# Nanobody substitutions against a Bacillota acylphosphatase

The target is acylphosphatase from Bacillota.

Target sequence: MMKRVNIEIFGRVQGVGFRYYSTQKANKLNISGWVTNRIDGSVEIDAQGEEKSIEKFIEWTKSGPSYARVDNINIKEKEIKDLENHEFNIR

Starting nanobody, numbered sequentially along the chain: QLQLVESGGGLVQAGGSMRLSCAASGFIAGFTVGWHRQAPGKQRELVAKISETSIYDDDSVKGRFTISRDNTKNTVYLQMNSLKVEDTAVYYCAAERRGPGDIEFYWGQGTQVTVSS

Structure prediction before any mutation:
Amino acid sequence: MMKRVNIEIFGRVQGVGFRYYSTQKANKLNISGWVTNRIDGSVEIDAQGEEKSIEKFIEWTKSGPSYARVDNINIKEKEIKDLENHEFNIR
Amino acid sequence: QLQLVESGGGLVQAGGSMRLSCAASGFIAGFTVGWHRQAPGKQRELVAKISETSIYDDDSVKGRFTISRDNTKNTVYLQMNSLKVEDTAVYYCAAERRGPGDIEFYWGQGTQVTVSS
């Protein structure tokens, strides 16, 4: 079953490789979407893929890369998109 | 936004006991609350968690640690008995709530537990 989520990640999460490692993790799990740094210092991810892969991805974001300190995460389920490609990109 | 504050950590001799508290800034009803630990050079690992309906404890602490909750105080406890040097870590409280179409997850700042031989 396909699932789409928007993930907001708060803490010391920028400048620690979060976008790079998110891309690596998403590709391994066949997740499409994007990751970006927000002006408020948070990381935002839009991710779509198979439900079990999305749950594994969410679990990873609770800690992120080793230099990150995640304080909290908010996740919103979103309506599935028809994607022209199945890439996961840094924005 | 929910804030979590751990307390009760410190130095204890092996074989001793210690109780950790995780005080929440708001109602914890509907949250699954857990304790995680991170030893030096190790990944953070789940130790125990408690929901409205169930309790989980990791095999490494089964029979020695007991998680409990007091919703009237918005507090979750970890009673740690028969402590071993291997239990030395920073202990973090985590809270997760899963509602229709959303998930909230929060970490506390951690409390150091040091078990001396």

Every binding outcome here, like every structure, comes from prediction rather than measurement.

## CDR3 and the target's helix

Q: Does R98S+G99A+E104N in the nanobody improve or worsen predicted binding?

A: It worsens it, so the starting design remains the incumbent, the best so far and the base for the next candidate. In the binder's CDR3 loop, R98 forms a salt bridge with target E55, though it also lies near the like charge of target K62. Serine keeps no steady contact. Position 99 has none before or after, and 104 only grazes target I73 and N74 either way. The lost bridge is a plausible cause, but this candidate does not isolate it.

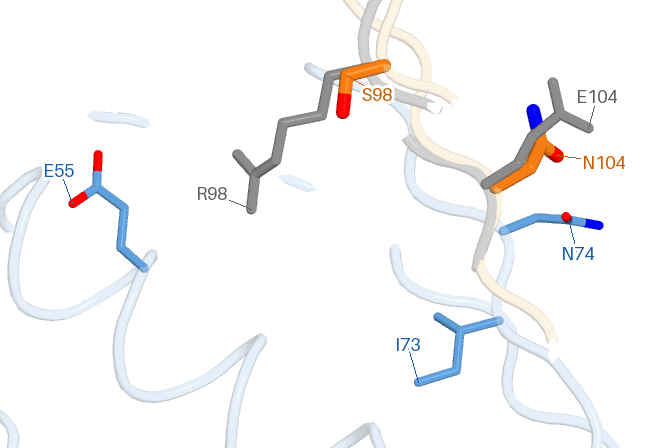
E104N and R98S near target E55, I73 and N74, with old side chains gray, new ones orange and target residues blue. In every panel, a dashed line is a polar contact in that particular model; the text follows the consensus of the predictions, so the two can differ.

Q: How does G101H+I103F+F105W affect the computed favorability of binding?

A: It goes down sharply. Binder positions 101, 103 and 105 keep their backbone hydrogen bonds to target E77, I75 and I73, respectively, a pattern typical of paired strands. F103 now presses on target K62 as well as I75, while W105 lies against K62 and I73 as phenylalanine did. The pose shifts, and binder E96 and R98 lose their salt bridges to target K62 and E55. The larger rings may crowd the space between the target's helix and strand.

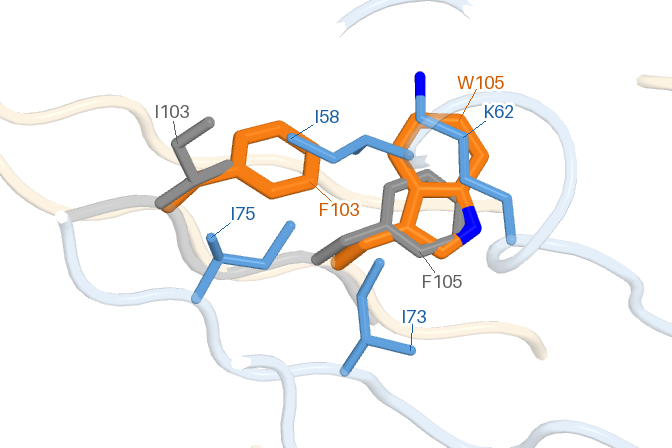
I103F and F105W beside target I58, K62, I73 and I75.

Q: After E96Y+I103M+E104Y, does predicted binding go down?

A: Yes, a long way. Tyrosine at 96 removes the charge that pairs with target K62, methionine replaces the branched side chain resting on target I75, and 104 gains a ring where contact was marginal. The candidate cannot be placed reliably on the target, so its new contacts are unknown.

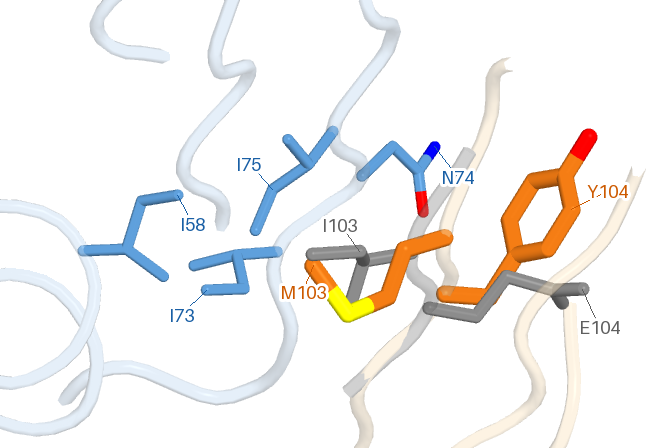
I103M and E104Y with target I58, I73, N74 and I75.

Q: Is the E52R+R98S+D102S candidate expected to bind worse?

A: No, better, and it becomes the incumbent. The contacts do not explain the gain. Position 52, in CDR2, has no steady target contact either way, 102 still only brushes target I75 and K76, and S98 gives up the bridge to target E55. Removing acidic side chains might suit a site bearing several of its own, but no single substitution can take the credit.

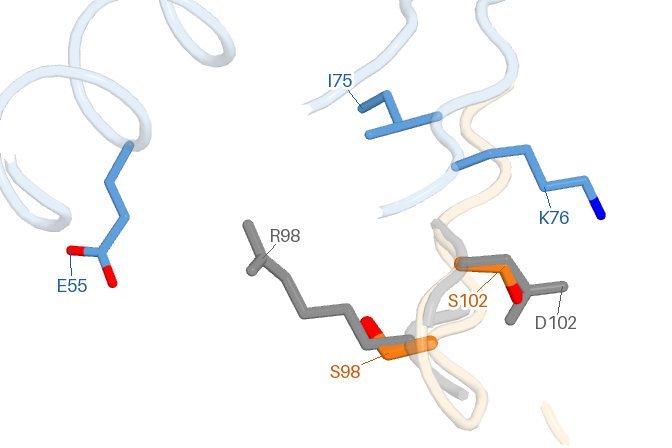
D102S and R98S near target E55, I75 and K76.

## CDR3 along the target's strand

Q: Can you tell whether G101Y+I103V+Y106R improves or worsens modelled binding?

A: It worsens it greatly. In the incumbent, G101 pairs with the backbone of target E77, I103 rests on target I75, and Y106 lies against target N72. The candidate restricts a flexible backbone position, shortens a hydrophobic side chain and trades a ring for a charge. No dependable pose emerges to show which matters most.

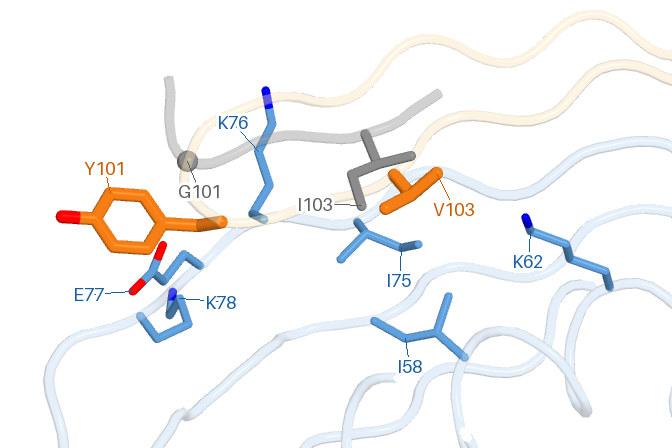
I103V and G101Y laid onto the incumbent's pose, near target I58, K62, I75 and E77.

Q: What happens to the predicted favorability of binding with I103L+F105I+Y106L?

A: It falls steeply. The binder takes a different pose, with its strand pairing out of register: L103 bonds to the backbone of target I73 instead of I75, and I105 to target D71 instead of I73. Both side chains touch target K62, while L106 loses the contact tyrosine made with target N72. The aromatic residues may help set the register, which hydrophobicity alone does not seem to do.

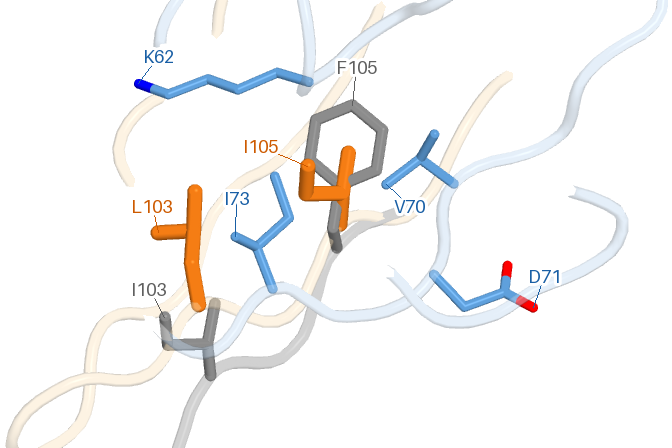
F105I and I103L with target K62, V70, D71 and I73, the old binder laid onto the new pose.

Q: With I103L alone, does predicted binding drop?

A: No, it stays about level, and the incumbent keeps I103. Leucine preserves both the backbone hydrogen bond and the packing with target I75. The position apparently accepts another aliphatic side chain of the same size, so the previous loss probably involves F105I, Y106L or the combination of substitutions.

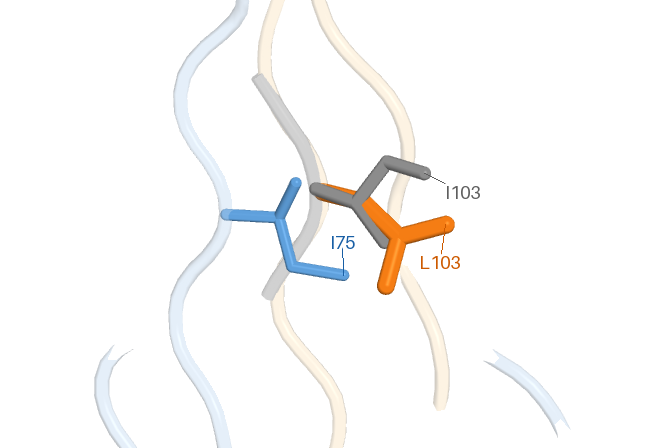
I103L against target I75.

Q: Is the S102G candidate predicted to bind worse?

A: Yes, much worse. Serine and glycine both make only glancing contact with target I75 and K76, but neighboring binder G101 loses its backbone hydrogen bond to target E77. Consecutive glycines probably leave the loop too flexible to hold this end of the pairing. A residue can matter through backbone shape even when it hardly meets the target.

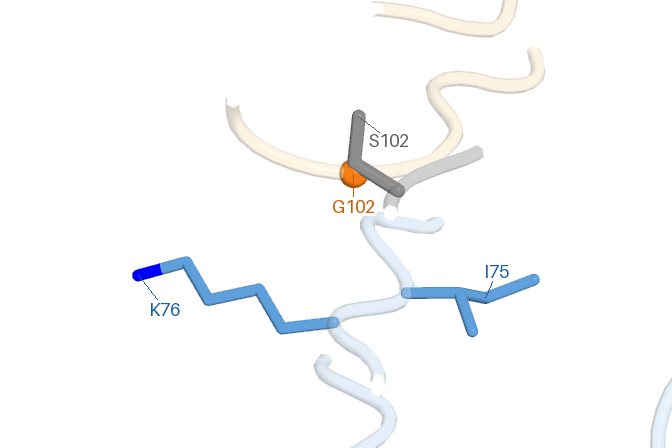
S102G next to target I75 and K76.

Q: Does I103V+F105L+Y106M strengthen or weaken computed binding?

A: It weakens it. The register slips again, with V103 pairing to target I73 and L105 to target D71, while M106 has no steady contact. Binder G101 loses its bond to target E77, and framework W107 loses its hydrogen bonds to target K62 and D71. In the shifted pose, binder H36, Q43 and L46 meet target S63, Y21 and E59, respectively, but these gains apparently do not compensate.

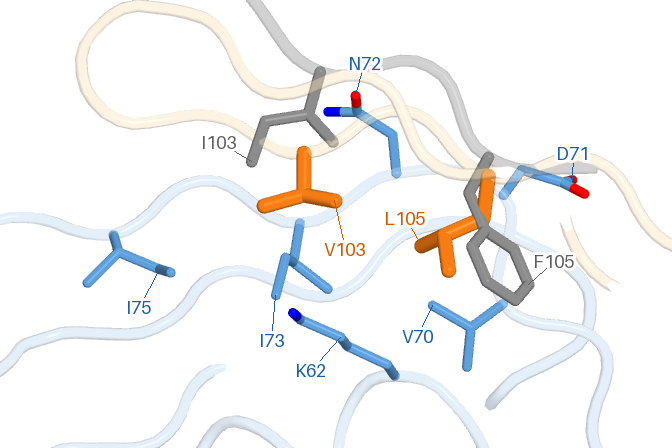
F105L and I103V with target K62, V70, D71, I73 and I75, the old binder laid onto the new pose.

Q: How is the modelled favorability of binding affected by E96M+I103T+Y106D?

A: It drops heavily. Methionine cannot replace the salt bridge from E96 to target K62, threonine brings a hydroxyl to the position that packed on target I75, and aspartate removes the ring lying on target N72. Each could be costly, but the binder's placement is too uncertain to assign new contacts.

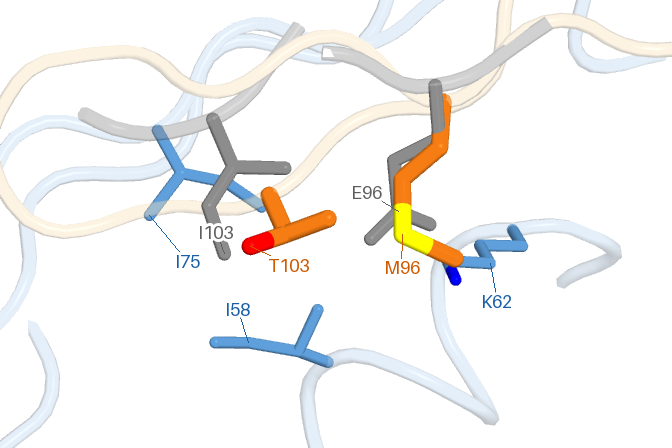
I103T and E96M laid onto the incumbent's pose, with target I58, K62 and I75.

Q: After G101E+I103F+Y106R, is binding expected to decline?

A: Yes, by a wide margin. The contacts change little and do not readily explain it: E101 keeps the backbone bond to target E77, R106 still lies on target N72, and F103 touches target K62 in addition to I75. Glutamate may be unwelcome beside target E77. Both candidates carrying F103 fare badly, which suggests excess bulk there without isolating it.

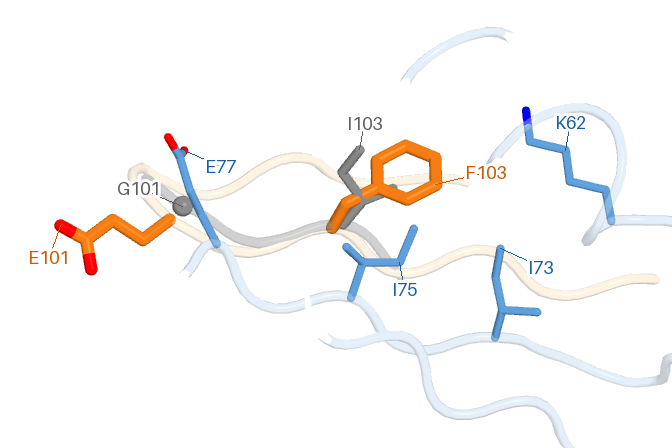
I103F and G101E beside target K62, I73, I75 and E77.

## The CDR3 stretch around positions 97 and 98

Q: Is the R97L candidate going to bind worse in the prediction?

A: Yes, far worse. Binder R97 has no steady contact with the target, yet leucine leaves the complex without a reliable pose. Direct contacts cannot account for this. The arginine may support the shape of CDR3 or supply useful positive charge near an acidic surface.

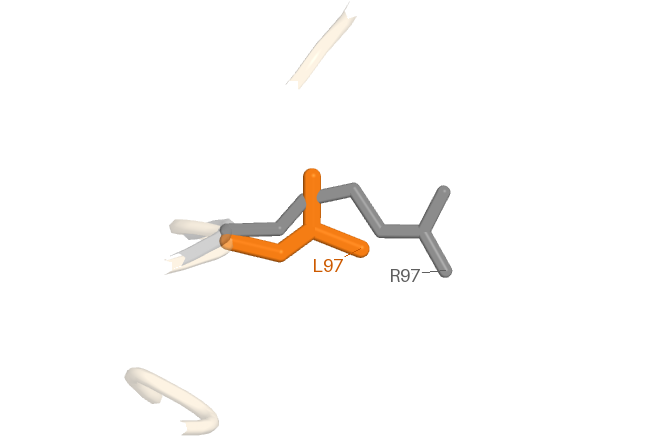
R97L laid onto the incumbent's pose, with no target residue close enough to draw.

Q: Does G101D+I103V+Y106E help or harm predicted binding?

A: It harms it severely. Acidic side chains arrive at 101, which paired with target E77, and at 106, which rested on target N72, next to D71. Valine also offers less surface to target I75. Charge repulsion is a reasonable guess, though there is no trustworthy pose to check it against.

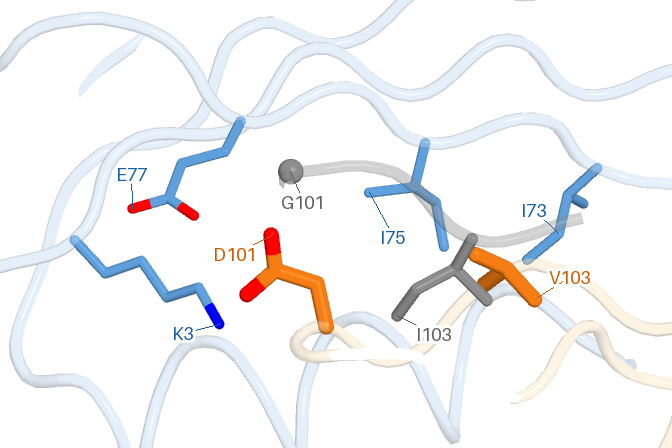
I103V and G101D laid onto the incumbent's pose, near target K3, I73, I75 and E77.

Q: How does the computed favorability of binding respond to S98R?

A: It goes up, and this candidate becomes the incumbent, retaining E52R and D102S. Serine had no steady contact, whereas the long, positive arginine restores the salt bridge to target E55. Because the substitution comes alone, the gain belongs to position 98. It also suggests that E52R+R98S+D102S succeeded despite losing this arginine.

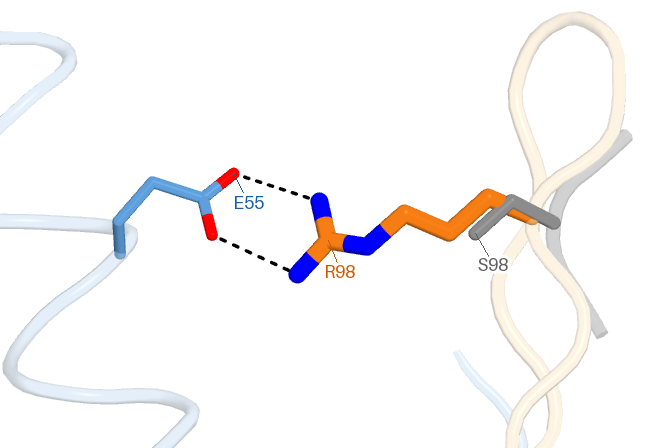
S98R with target E55.

Q: Following G101H+I103M+F105Q, does modelled binding go down?

A: Yes, drastically. The incumbent's F105 lies against target K62 and I73, where a ring suits the hydrocarbon stem of lysine and the nonpolar isoleucine. Polar glutamine is probably a poor replacement. However, the residues facing target E77 and I75 change too, and the candidate settles into no credible pose, so the cause remains open.

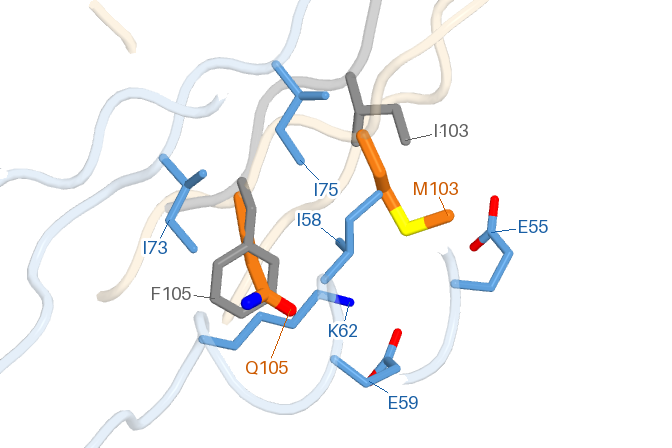
F105Q and I103M laid onto the incumbent's pose, near target I58, K62, I73 and I75.

Q: Is the R98Q+I103V+Y106F candidate expected to bind less well?

A: Yes, far less well. Each substitution looks modest, but glutamine lacks the charge that pairs with target E55, valine trims the side chain on target I75, and phenylalanine drops the hydroxyl from the ring on target N72. The new contacts cannot be determined with confidence. Every candidate with V103 loses ground, though always with other substitutions alongside.

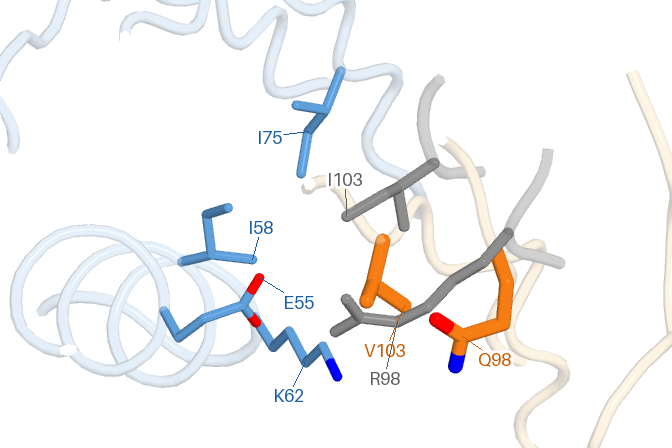
I103V and R98Q laid onto the incumbent's pose, with target E55, I58, K62 and I75.

## Position 104 and the other loops

Q: Can you tell whether F31S+S51R+E104S improves or worsens predicted binding?

A: It worsens it. S104 gains a hydrogen bond to target N74, which glutamate only skimmed, but binder E96 and R98 lose their salt bridges to target K62 and E55. Positions 31 in CDR1 and 51 in CDR2 have no steady target contact before or after, so any effect of theirs is probably indirect. A new hydrogen bond does not guarantee a net gain.

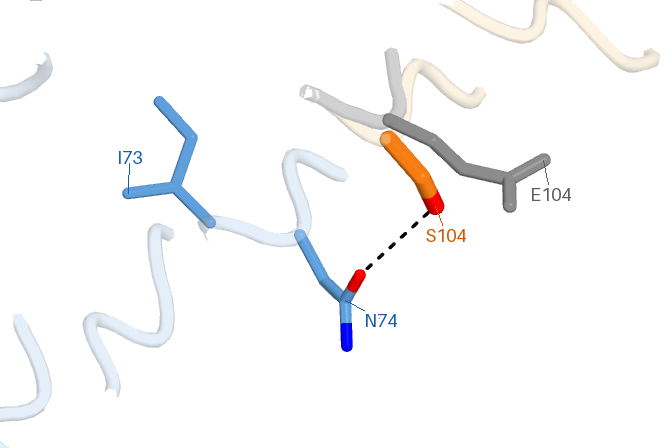
E104S beside target I73 and N74.

Q: What does D57Y+S102T+E104N do to the predicted favorability of binding?

A: It raises it, and the candidate becomes the incumbent. N104 forms a hydrogen bond with target N74, and the salt bridges survive. T102 only brushes target I75 and K76, as serine did, though its branched side chain may favor an extended backbone. Position 57, in CDR2, has no steady contact either way. The credit cannot be divided, especially since E104N makes no such bond in R98S+G99A+E104N.

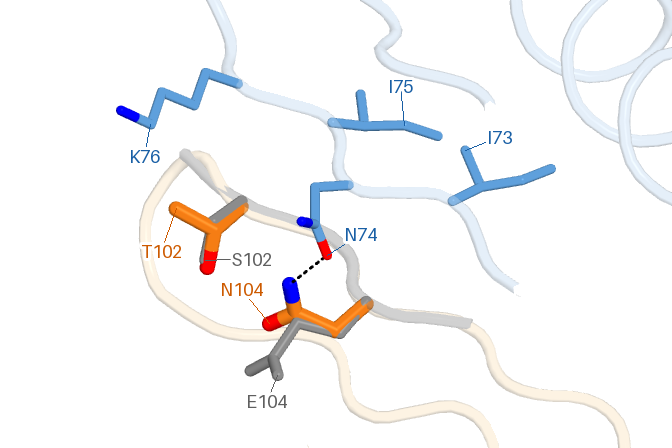
E104N and S102T along target I73, N74, I75 and K76.

## The whole interface

This incumbent is the best design overall and is predicted to bind far better than the start, from which it differs by E52R+D57Y+D102T+E104N. Its modelled interface is a confident one.

Final sequence: QLQLVESGGGLVQAGGSMRLSCAASGFIAGFTVGWHRQAPGKQRELVAKISRTSIYYDDSVKGRFTISRDNTKNTVYLQMNSLKVEDTAVYYCAAERRGPGTINFYWGQGTQVTVSS

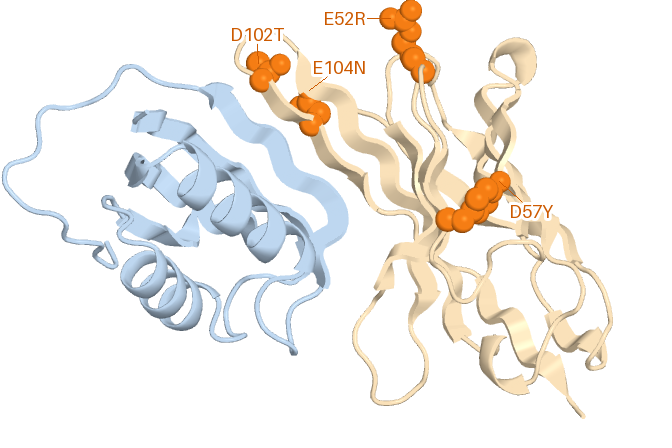
The final complex, with the target pale blue, the binder pale orange and the side chains that differ from the start as orange spheres.

The predictions favor a CDR3 that pairs with the target's strand in one register. Binder G101, I103 and F105, followed by framework W107, form backbone hydrogen bonds to target E77, I75, I73 and D71, respectively. Position 103 suits isoleucine or leucine against target I75. The best designs keep the aromatic F105 on target K62, Y106 on target N72 and W107 on target V70, although the first two change only in combinations and W107 is never varied.

Beside the helix, the predictions favor complementary charges: arginine at 98 for target E55 and, on less direct evidence, glutamate at 96 for target K62, despite the like charge of target E59 nearby. They also favor keeping R97 and placing serine or threonine at 102. Asparagine at 104 can bond to target N74, but like binder R52 and Y57, it is supported only as part of a group.

The clearest things to avoid are glycine at 102 and leucine at 97, each of which sharply lowers predicted binding alone. The predictions also disfavor replacing several strand-facing residues at once, whether by enlarging 103 and 105, stripping the rings from 105 and 106, or adding charges at 101 and 106.